Client: The target is the endoglucanase from Acetivibrio cellulolyticus: MQTGFNLSIDTVEGNPGSSVVVPVKLSGISKNGISTADFTVTYDATKLEYISGDAGSIVTNPGVNFGINKESDGKLKVLFLDYTMSTGYISTDGVFANLNFNIKSSAAIGSKAEVSISGTPTFGDSTLTPVVAKVTNGAVNLE

The starting minibinder is: NEEARKAYEGLTRKASLILDSEEVLERMEELFEKVLAEAEENGDTMEEFEEEFAKKVRDLLLELLAELDKQ

Predicted structure:
Amino acid sequence: MQTGFNLSIDTVEGNPGSSVVVPVKLSGISKNGISTADFTVTYDATKLEYISGDAGSIVTNPGVNFGINKESDGKLKVLFLDYTMSTGYISTDGVFANLNFNIKSSAAIGSKAEVSISGTPTFGDSTLTPVVAKVTNGAVNLE
Amino acid sequence: NEEARKAYEGLTRKASLILDSEEVLERMEELFEKVLAEAEENGDTMEEFEEEFAKKVRDLLLELLAELDKQ
Repeated sequence: MQTGFNLSIDTVEGNPGSSVVVPVKLSGISKNGISTADFTVTYDATKLEYISGDAGSIVTNPGVNFGINKESDGKLKVLFLDYTMSTGYISTDGVFANLNFNIKSSAAIGSKAEVSISGTPTFGDSTLTPVVAKVTNGAVNLE
Repeated sequence: NEEARKAYEGLTRKASLILDSEEVLERMEELFEKVLAEAEENGDTMEEFEEEFAKKVRDLLLELLAELDKQ
């Protein structure tokens, strides 16, 4: 059983030549919520082509608060910044981001493309107190 | 324009939790002045100004974090 605050990337299945969605999730959010988030996702660019990243259902005011950029093939920077003093923090566990990939047709069936958190993610709650996340990495299993 | 300055200071504290650097502070002040002038010209509400400023700060932080990763 994992307790406390968690940042997790799902493991999903997909076929070479098709697209796939990899959810990124938060769990164990305290009563103080999450007001800032900054982390890097790395993914196996020999097997995956990044299309886009969408804010998940738990993200408040995503058109303002959420951003994700591909820094290079295989590296994404994800940012959440709630500008409000009291009402805009994330308060519900669930999907924080959905990462959309194409699976390269050249990728081998039976292999896996890792999707991982790189470095230490930075989170802050609504009182601007740092929150330490336990990280679980994910993957796309090619079938 | 005390309300706008308070919004600026509040967002600066949050931005510093993400990236604590003099460049962020300098760039945020430039953004603040630019976005505020545009908001006043357009007749934006305080909320409209705050949201536009927050979007620009978010994009600035993404840019600067990417630049740090290249070093």

Consultant: All structures here, and all verdicts on whether binding rises, falls or holds, are computed rather than measured.

Client: Binder Leu61, in helix 3, rests against target Leu79. Is glutamate in its place beneficial?

Consultant: No, it is predicted to be highly detrimental. No reliable bound arrangement emerges, probably because a charge is costly to bury against leucine.

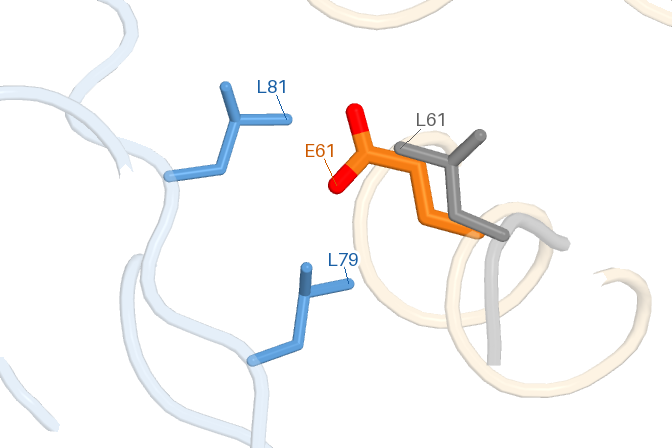
Glutamate in place of Leu61, overlaid on the earlier pose near target Leu79 and Leu81, with the old side chain gray, the new orange and target residues blue. Dashes in these pictures mark polar contacts in a single prediction; the description keeps to bonds found in a majority of the models.

Client: Does phenylalanine in place of that same Leu61 make the binder stick better?

Consultant: No, predicted binding is far worse, again without a trustworthy pose. The ring is hydrophobic but may be too bulky here.

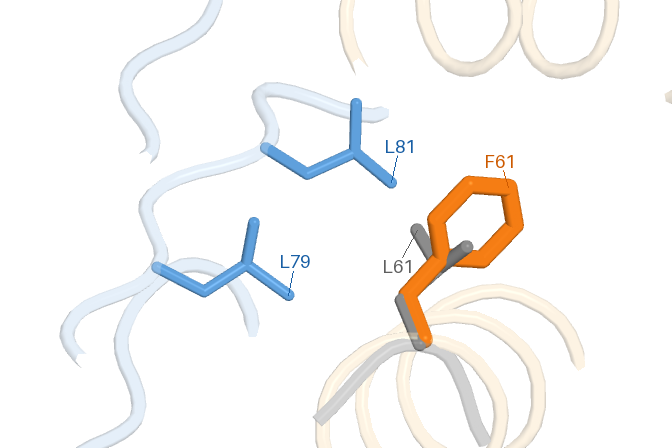
Phenylalanine in place of Leu61, with target Leu79 and Leu81.

Client: What would you anticipate from threonine in place of Leu61?

Consultant: A steep predicted decline. Threonine still touches target Leu79, but binder Ile18 loses that contact, and binder Glu51 loses its hydrogen bonds to target Asn61 and Tyr83. The position seems to need leucine's shape as well as its greasiness.

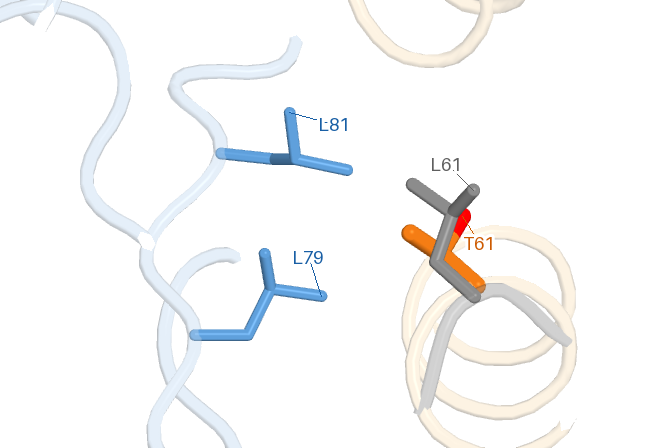
Threonine in place of Leu61, with target Leu79 and Leu81.

Client: Binder Leu62 lies against target Gly67, Lys77 and Leu79. Would you keep or drop serine in its place?

Consultant: Drop it; predicted binding suffers badly, and no convincing complex forms. A small polar residue presumably leaves this patch uncovered.

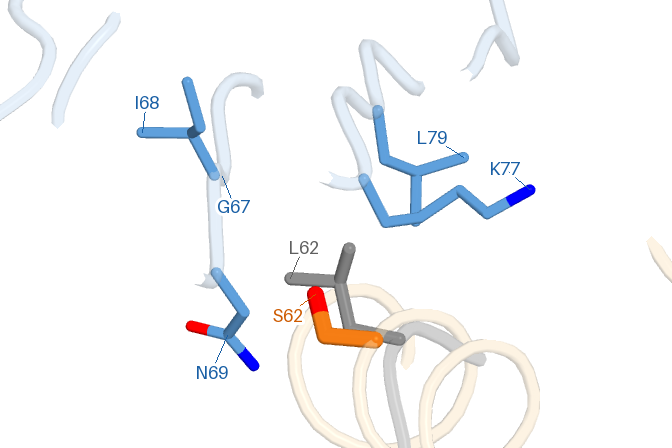
Serine in place of Leu62, overlaid on the earlier pose near target Gly67, Lys77 and Leu79.

Client: Say we put aspartate in place of binder Ala54, which touches target Tyr83 from helix 3. Gain, loss or no real change?

Consultant: A large predicted loss, with no dependable pose. A carboxylate is probably unwelcome so close against the ring.

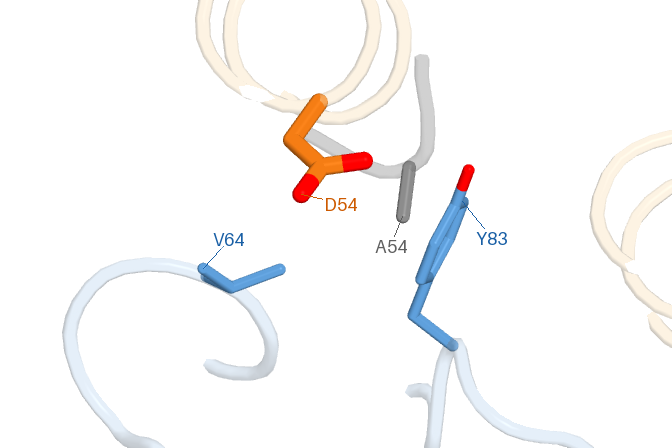
Aspartate in place of Ala54, with target Val64 and Tyr83.

Client: Can isoleucine in place of Ala54 be regarded as beneficial?

Consultant: No, it is computed to be very harmful, and the pose is again uncertain. Since polar and hydrophobic replacements both fail, the likely limit is space.

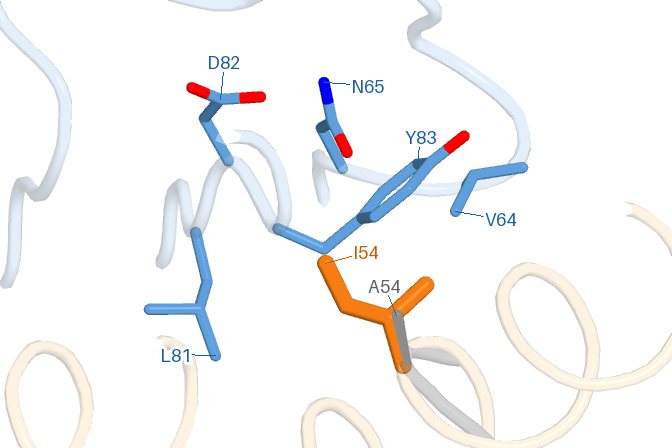
Isoleucine in place of Ala54, with target Val64, Leu81 and Tyr83.

Client: Back to Leu62, over target Gly67, Lys77 and Leu79. Does phenylalanine in its place help the binder stick?

Consultant: Yes, predicted binding improves, and this mutant becomes the baseline. The ring keeps those contacts and adds target Ile68 and Asn69, while binder Leu65 takes over from Leu61 against target Leu79. Gly67 has no side chain, which plausibly leaves room for a flat ring along the strand.

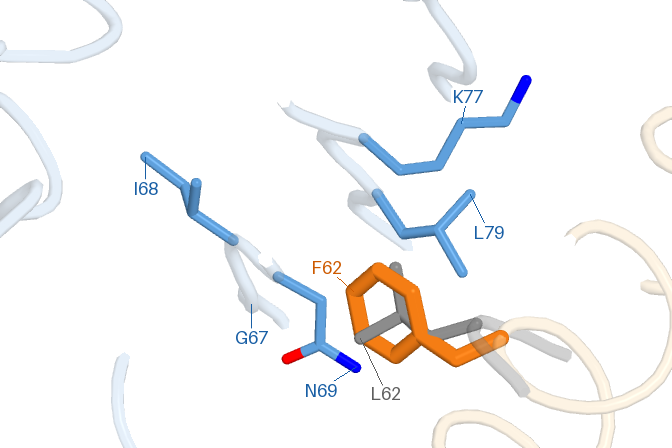
Phenylalanine in place of Leu62, with target Gly67, Ile68, Asn69, Lys77 and Leu79.

Client: Binder Arg58, in helix 3, hydrogen-bonds to the backbone of target Gly63, Val64 and Phe66. What do you expect from lysine in its place?

Consultant: Essentially no predicted change, so arginine stays. Lysine keeps only the Val64 bond but lies against target Asn65, Phe66 and Leu79, which may compensate.

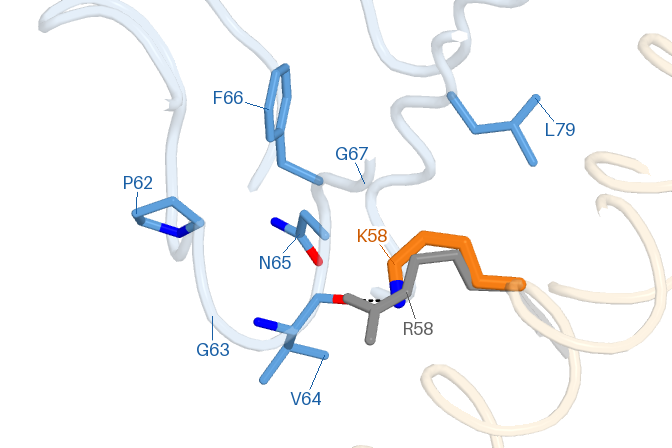
Lysine in place of Arg58, with target Gly63, Val64, Asn65, Phe66 and Leu79.

Client: Binder Gly10, in helix 1, only grazes target Met85. Keep or drop asparagine in its place?

Consultant: Keep it; predicted binding improves greatly, and it joins Phe62 in the baseline. Asparagine hydrogen-bonds to the backbone of target Tyr83 and Thr84 and nestles against Met85. Its amide seems to fasten a loop that glycine could hardly reach.

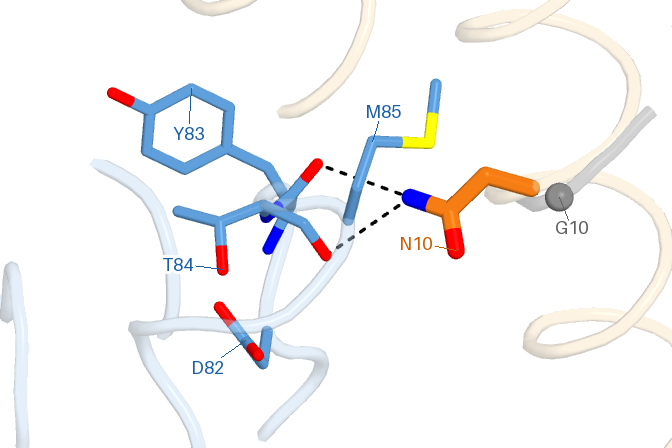
Asparagine in place of Gly10, with target Tyr83, Thr84 and Met85.

Client: Binder Glu51, in helix 3, touches target Val64 and Tyr83 and hydrogen-bonds to the tyrosine. With lysine in its place, gain, loss or no real change?

Consultant: No real change is predicted, so glutamate stays. The hydrogen bond goes, but lysine touches both residues, suggesting that the carbon stem matters more than the charge.

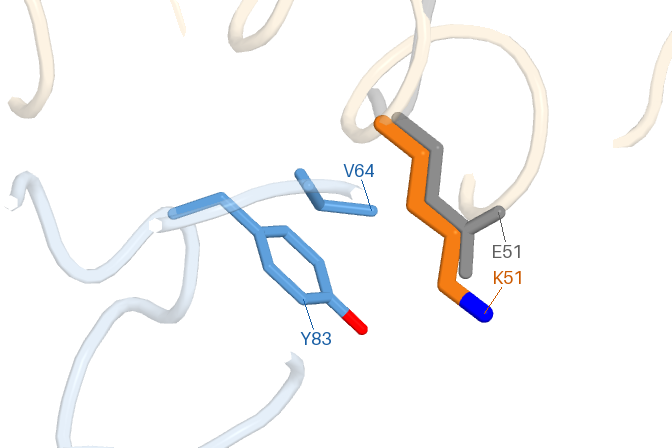
Lysine in place of Glu51, with target Val64 and Tyr83.

Client: Binder Leu11, in helix 1, sits against target Leu81 and Tyr83. Is phenylalanine in its place beneficial?

Consultant: No, it is predicted to be detrimental. The ring keeps Tyr83 but loses Leu81, as does binder Lys14, and binder Ile18 leaves target Thr36. The extra bulk may shift the helix.

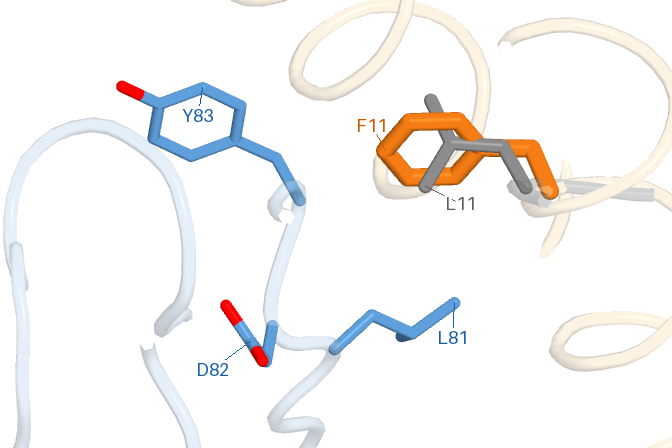
Phenylalanine in place of Leu11, with target Leu81 and Tyr83.

Client: Binder Phe62 covers target Gly67, Ile68, Asn69, Lys77 and Leu79. Does isoleucine in its place bind better?

Consultant: No, modelled binding is much worse. Isoleucine misses Ile68 and Lys77, and binder Leu65 comes away from target Lys77 and Leu79. A shorter, branched side chain apparently cannot match the ring's coverage.

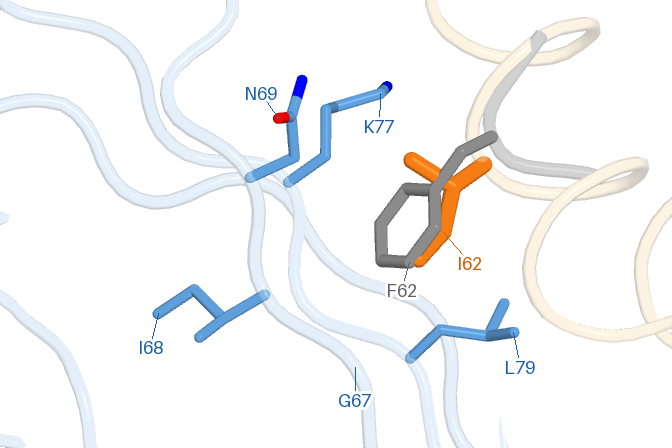
Isoleucine in place of Phe62, with target Gly67, Ile68, Asn69, Lys77 and Leu79.

Client: Binder Lys14, in helix 1, forms a salt bridge with target Asp82, hydrogen-bonds to the backbone of Asp82 and Thr84, and touches Thr36, Leu81 and Leu128. What would serine in its place do?

Consultant: Essentially nothing to predicted binding, so lysine stays. Serine holds only Thr36, now with a hydrogen bond, while binder Leu17 moves from target Leu128 to Thr122. The contacts don't fully explain why losing so much costs so little.

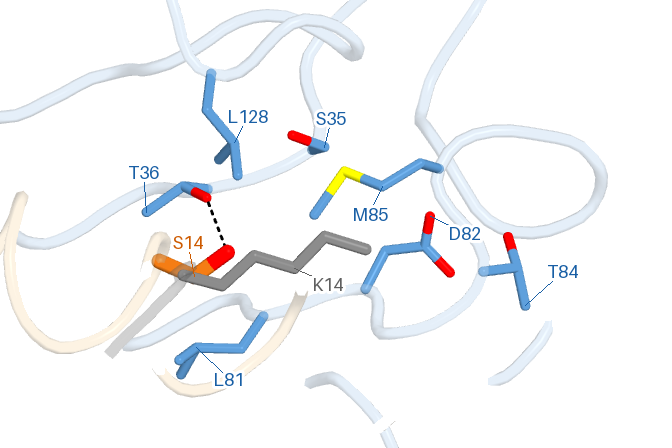
Serine in place of Lys14, with target Thr36, Leu81, Asp82, Thr84 and Leu128.

Client: Binder Lys6, in helix 1, just brushes target Met85. Keep or drop serine in its place?

Consultant: Either way; predicted binding doesn't shift, and the baseline stands. Serine also just brushes Met85, so the position looks peripheral.

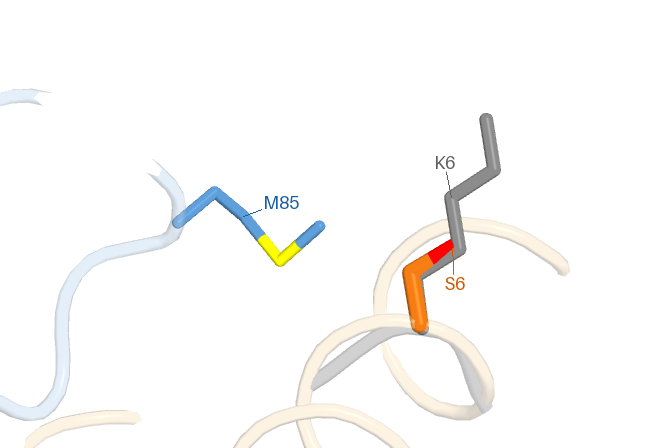
Serine in place of Lys6, with target Met85.

Client: Its neighbour Ala7 has no consistent target contact. Say we put tryptophan in its place. Gain, loss or neither?

Consultant: Neither, by prediction, so alanine stays. Tryptophan touches target Met85 and hydrogen-bonds to the Tyr83 backbone, but binder Asn10 loses its bonds to that loop. The swap seems to trade one grip for another.

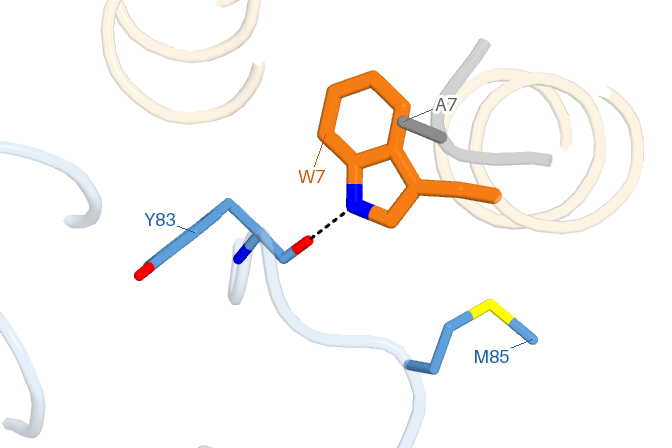
Tryptophan in place of Ala7, with target Tyr83 and Met85.

Client: Binder Leu65, in helix 3, leans on target Lys77 and Leu79. Can arginine in its place be considered beneficial?

Consultant: No, it is expected to weaken binding. Arginine forms a salt bridge with target Asp38, and binder Asp69 gains one with target Lys77. But the arginine gives up leucine's packing and sits near Lys77's positive charge, which probably outweighs those gains.

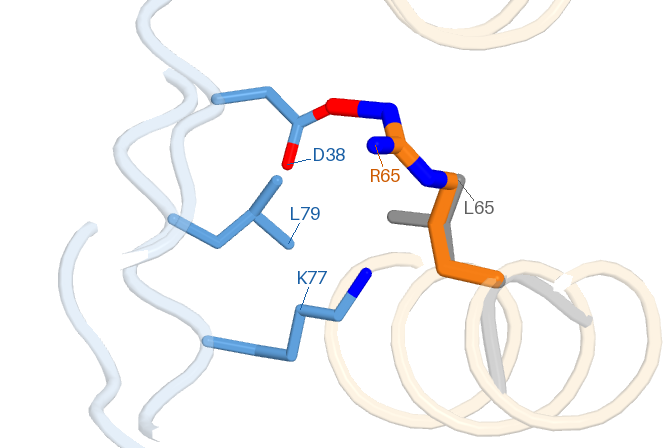
Arginine in place of Leu65, with target Asp38, Lys77 and Leu79.

Client: Does tryptophan in place of Arg58, which bonds to the target backbone around Val64 and touches Phe66, make the binder stick better?

Consultant: No, predicted binding is far worse, with no credible pose. Arginine and lysine are slender, flexible hydrogen-bond donors, and a rigid indole probably cannot reach that backbone as they do.

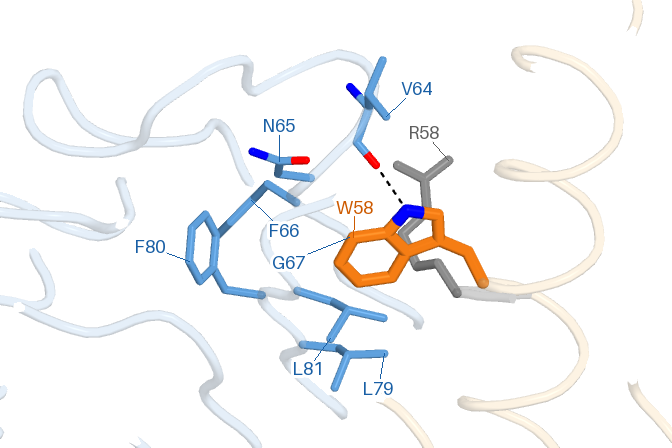
Tryptophan in place of Arg58, with target Val64, Phe66, Leu79 and Leu81.

Client: What would you anticipate from arginine in place of Ala7, which makes no lasting contact?

Consultant: A predicted decline. Arginine reaches target Met85, but binder Leu17 loses target Pro130 and binder Arg58 stops packing against target Phe66. Size alone is an unlikely cause, since tryptophan is tolerated, and the reason remains unclear.

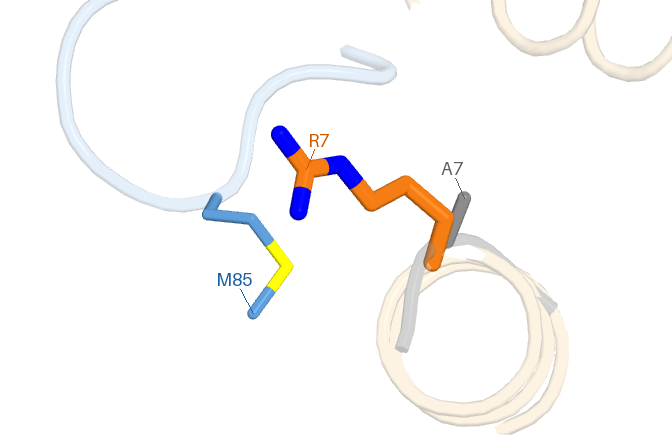
Arginine in place of Ala7, with target Met85.

Client: Binder Ala15, in helix 1, skims target Leu81. Keep or drop isoleucine in its place?

Consultant: Drop it; predicted binding suffers. Isoleucine finds no stable target contact, and binder Ile18 loses target Thr36 and Leu79. The added bulk may disturb how the helices sit.

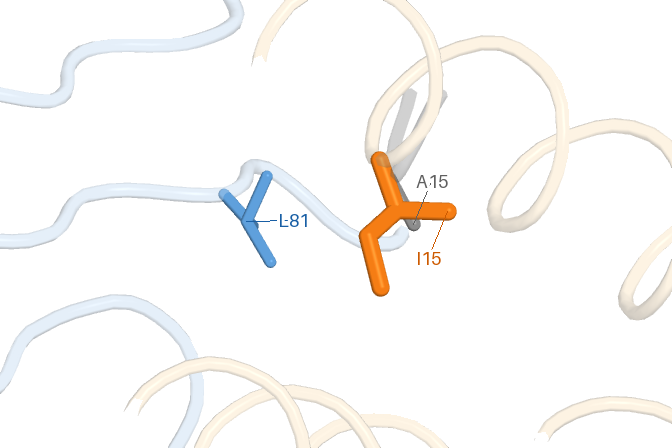
Isoleucine in place of Ala15, with target Leu81.

Client: Which design comes out best overall?

Consultant: The mutant with asparagine in place of Gly10 and phenylalanine in place of Leu62. It is predicted to bind far better than the start, with a confidently modelled interface.

Its sequence is: NEEARKAYENLTRKASLILDSEEVLERMEELFEKVLAEAEENGDTMEEFEEEFAKKVRDLLFELLAELDKQ

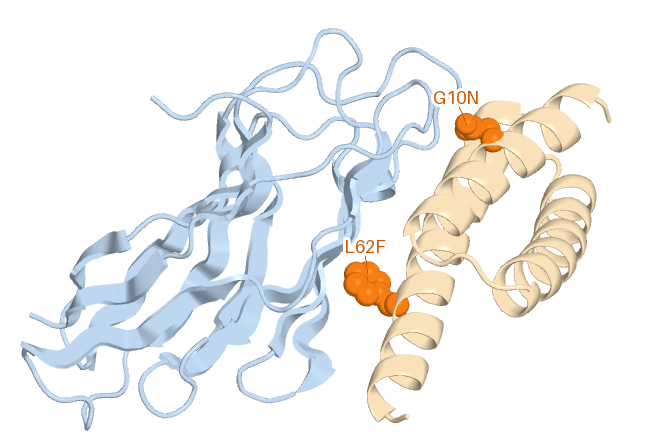
The whole final complex, target pale blue and binder pale orange, with Asn10 and Phe62 as orange spheres.

Client: So what does this target want from a binder?

Consultant: The predictions favor hydrophobic cover on its strands and hydrogen bonds to its exposed backbone. On binder helix 3, that means an aromatic ring at 62 over target Gly67 and Leu79, leucines at 61 and 65, a small residue at 54 against target Tyr83, and arginine or lysine at 58. On helix 1, they favor asparagine at 10 for the target's Tyr83 to Met85 loop, leucine at 11 and alanine at 15. Binder positions 6, 14 and 51 tolerate the swaps tried.

They argue against extra bulk at 11, 15, 54, 58 and 61, small or polar residues at 61 and 62, and arginine at 7 or 65. A new contact, even a salt bridge, is not expected to help if it costs packing or hydrogen bonds already in place.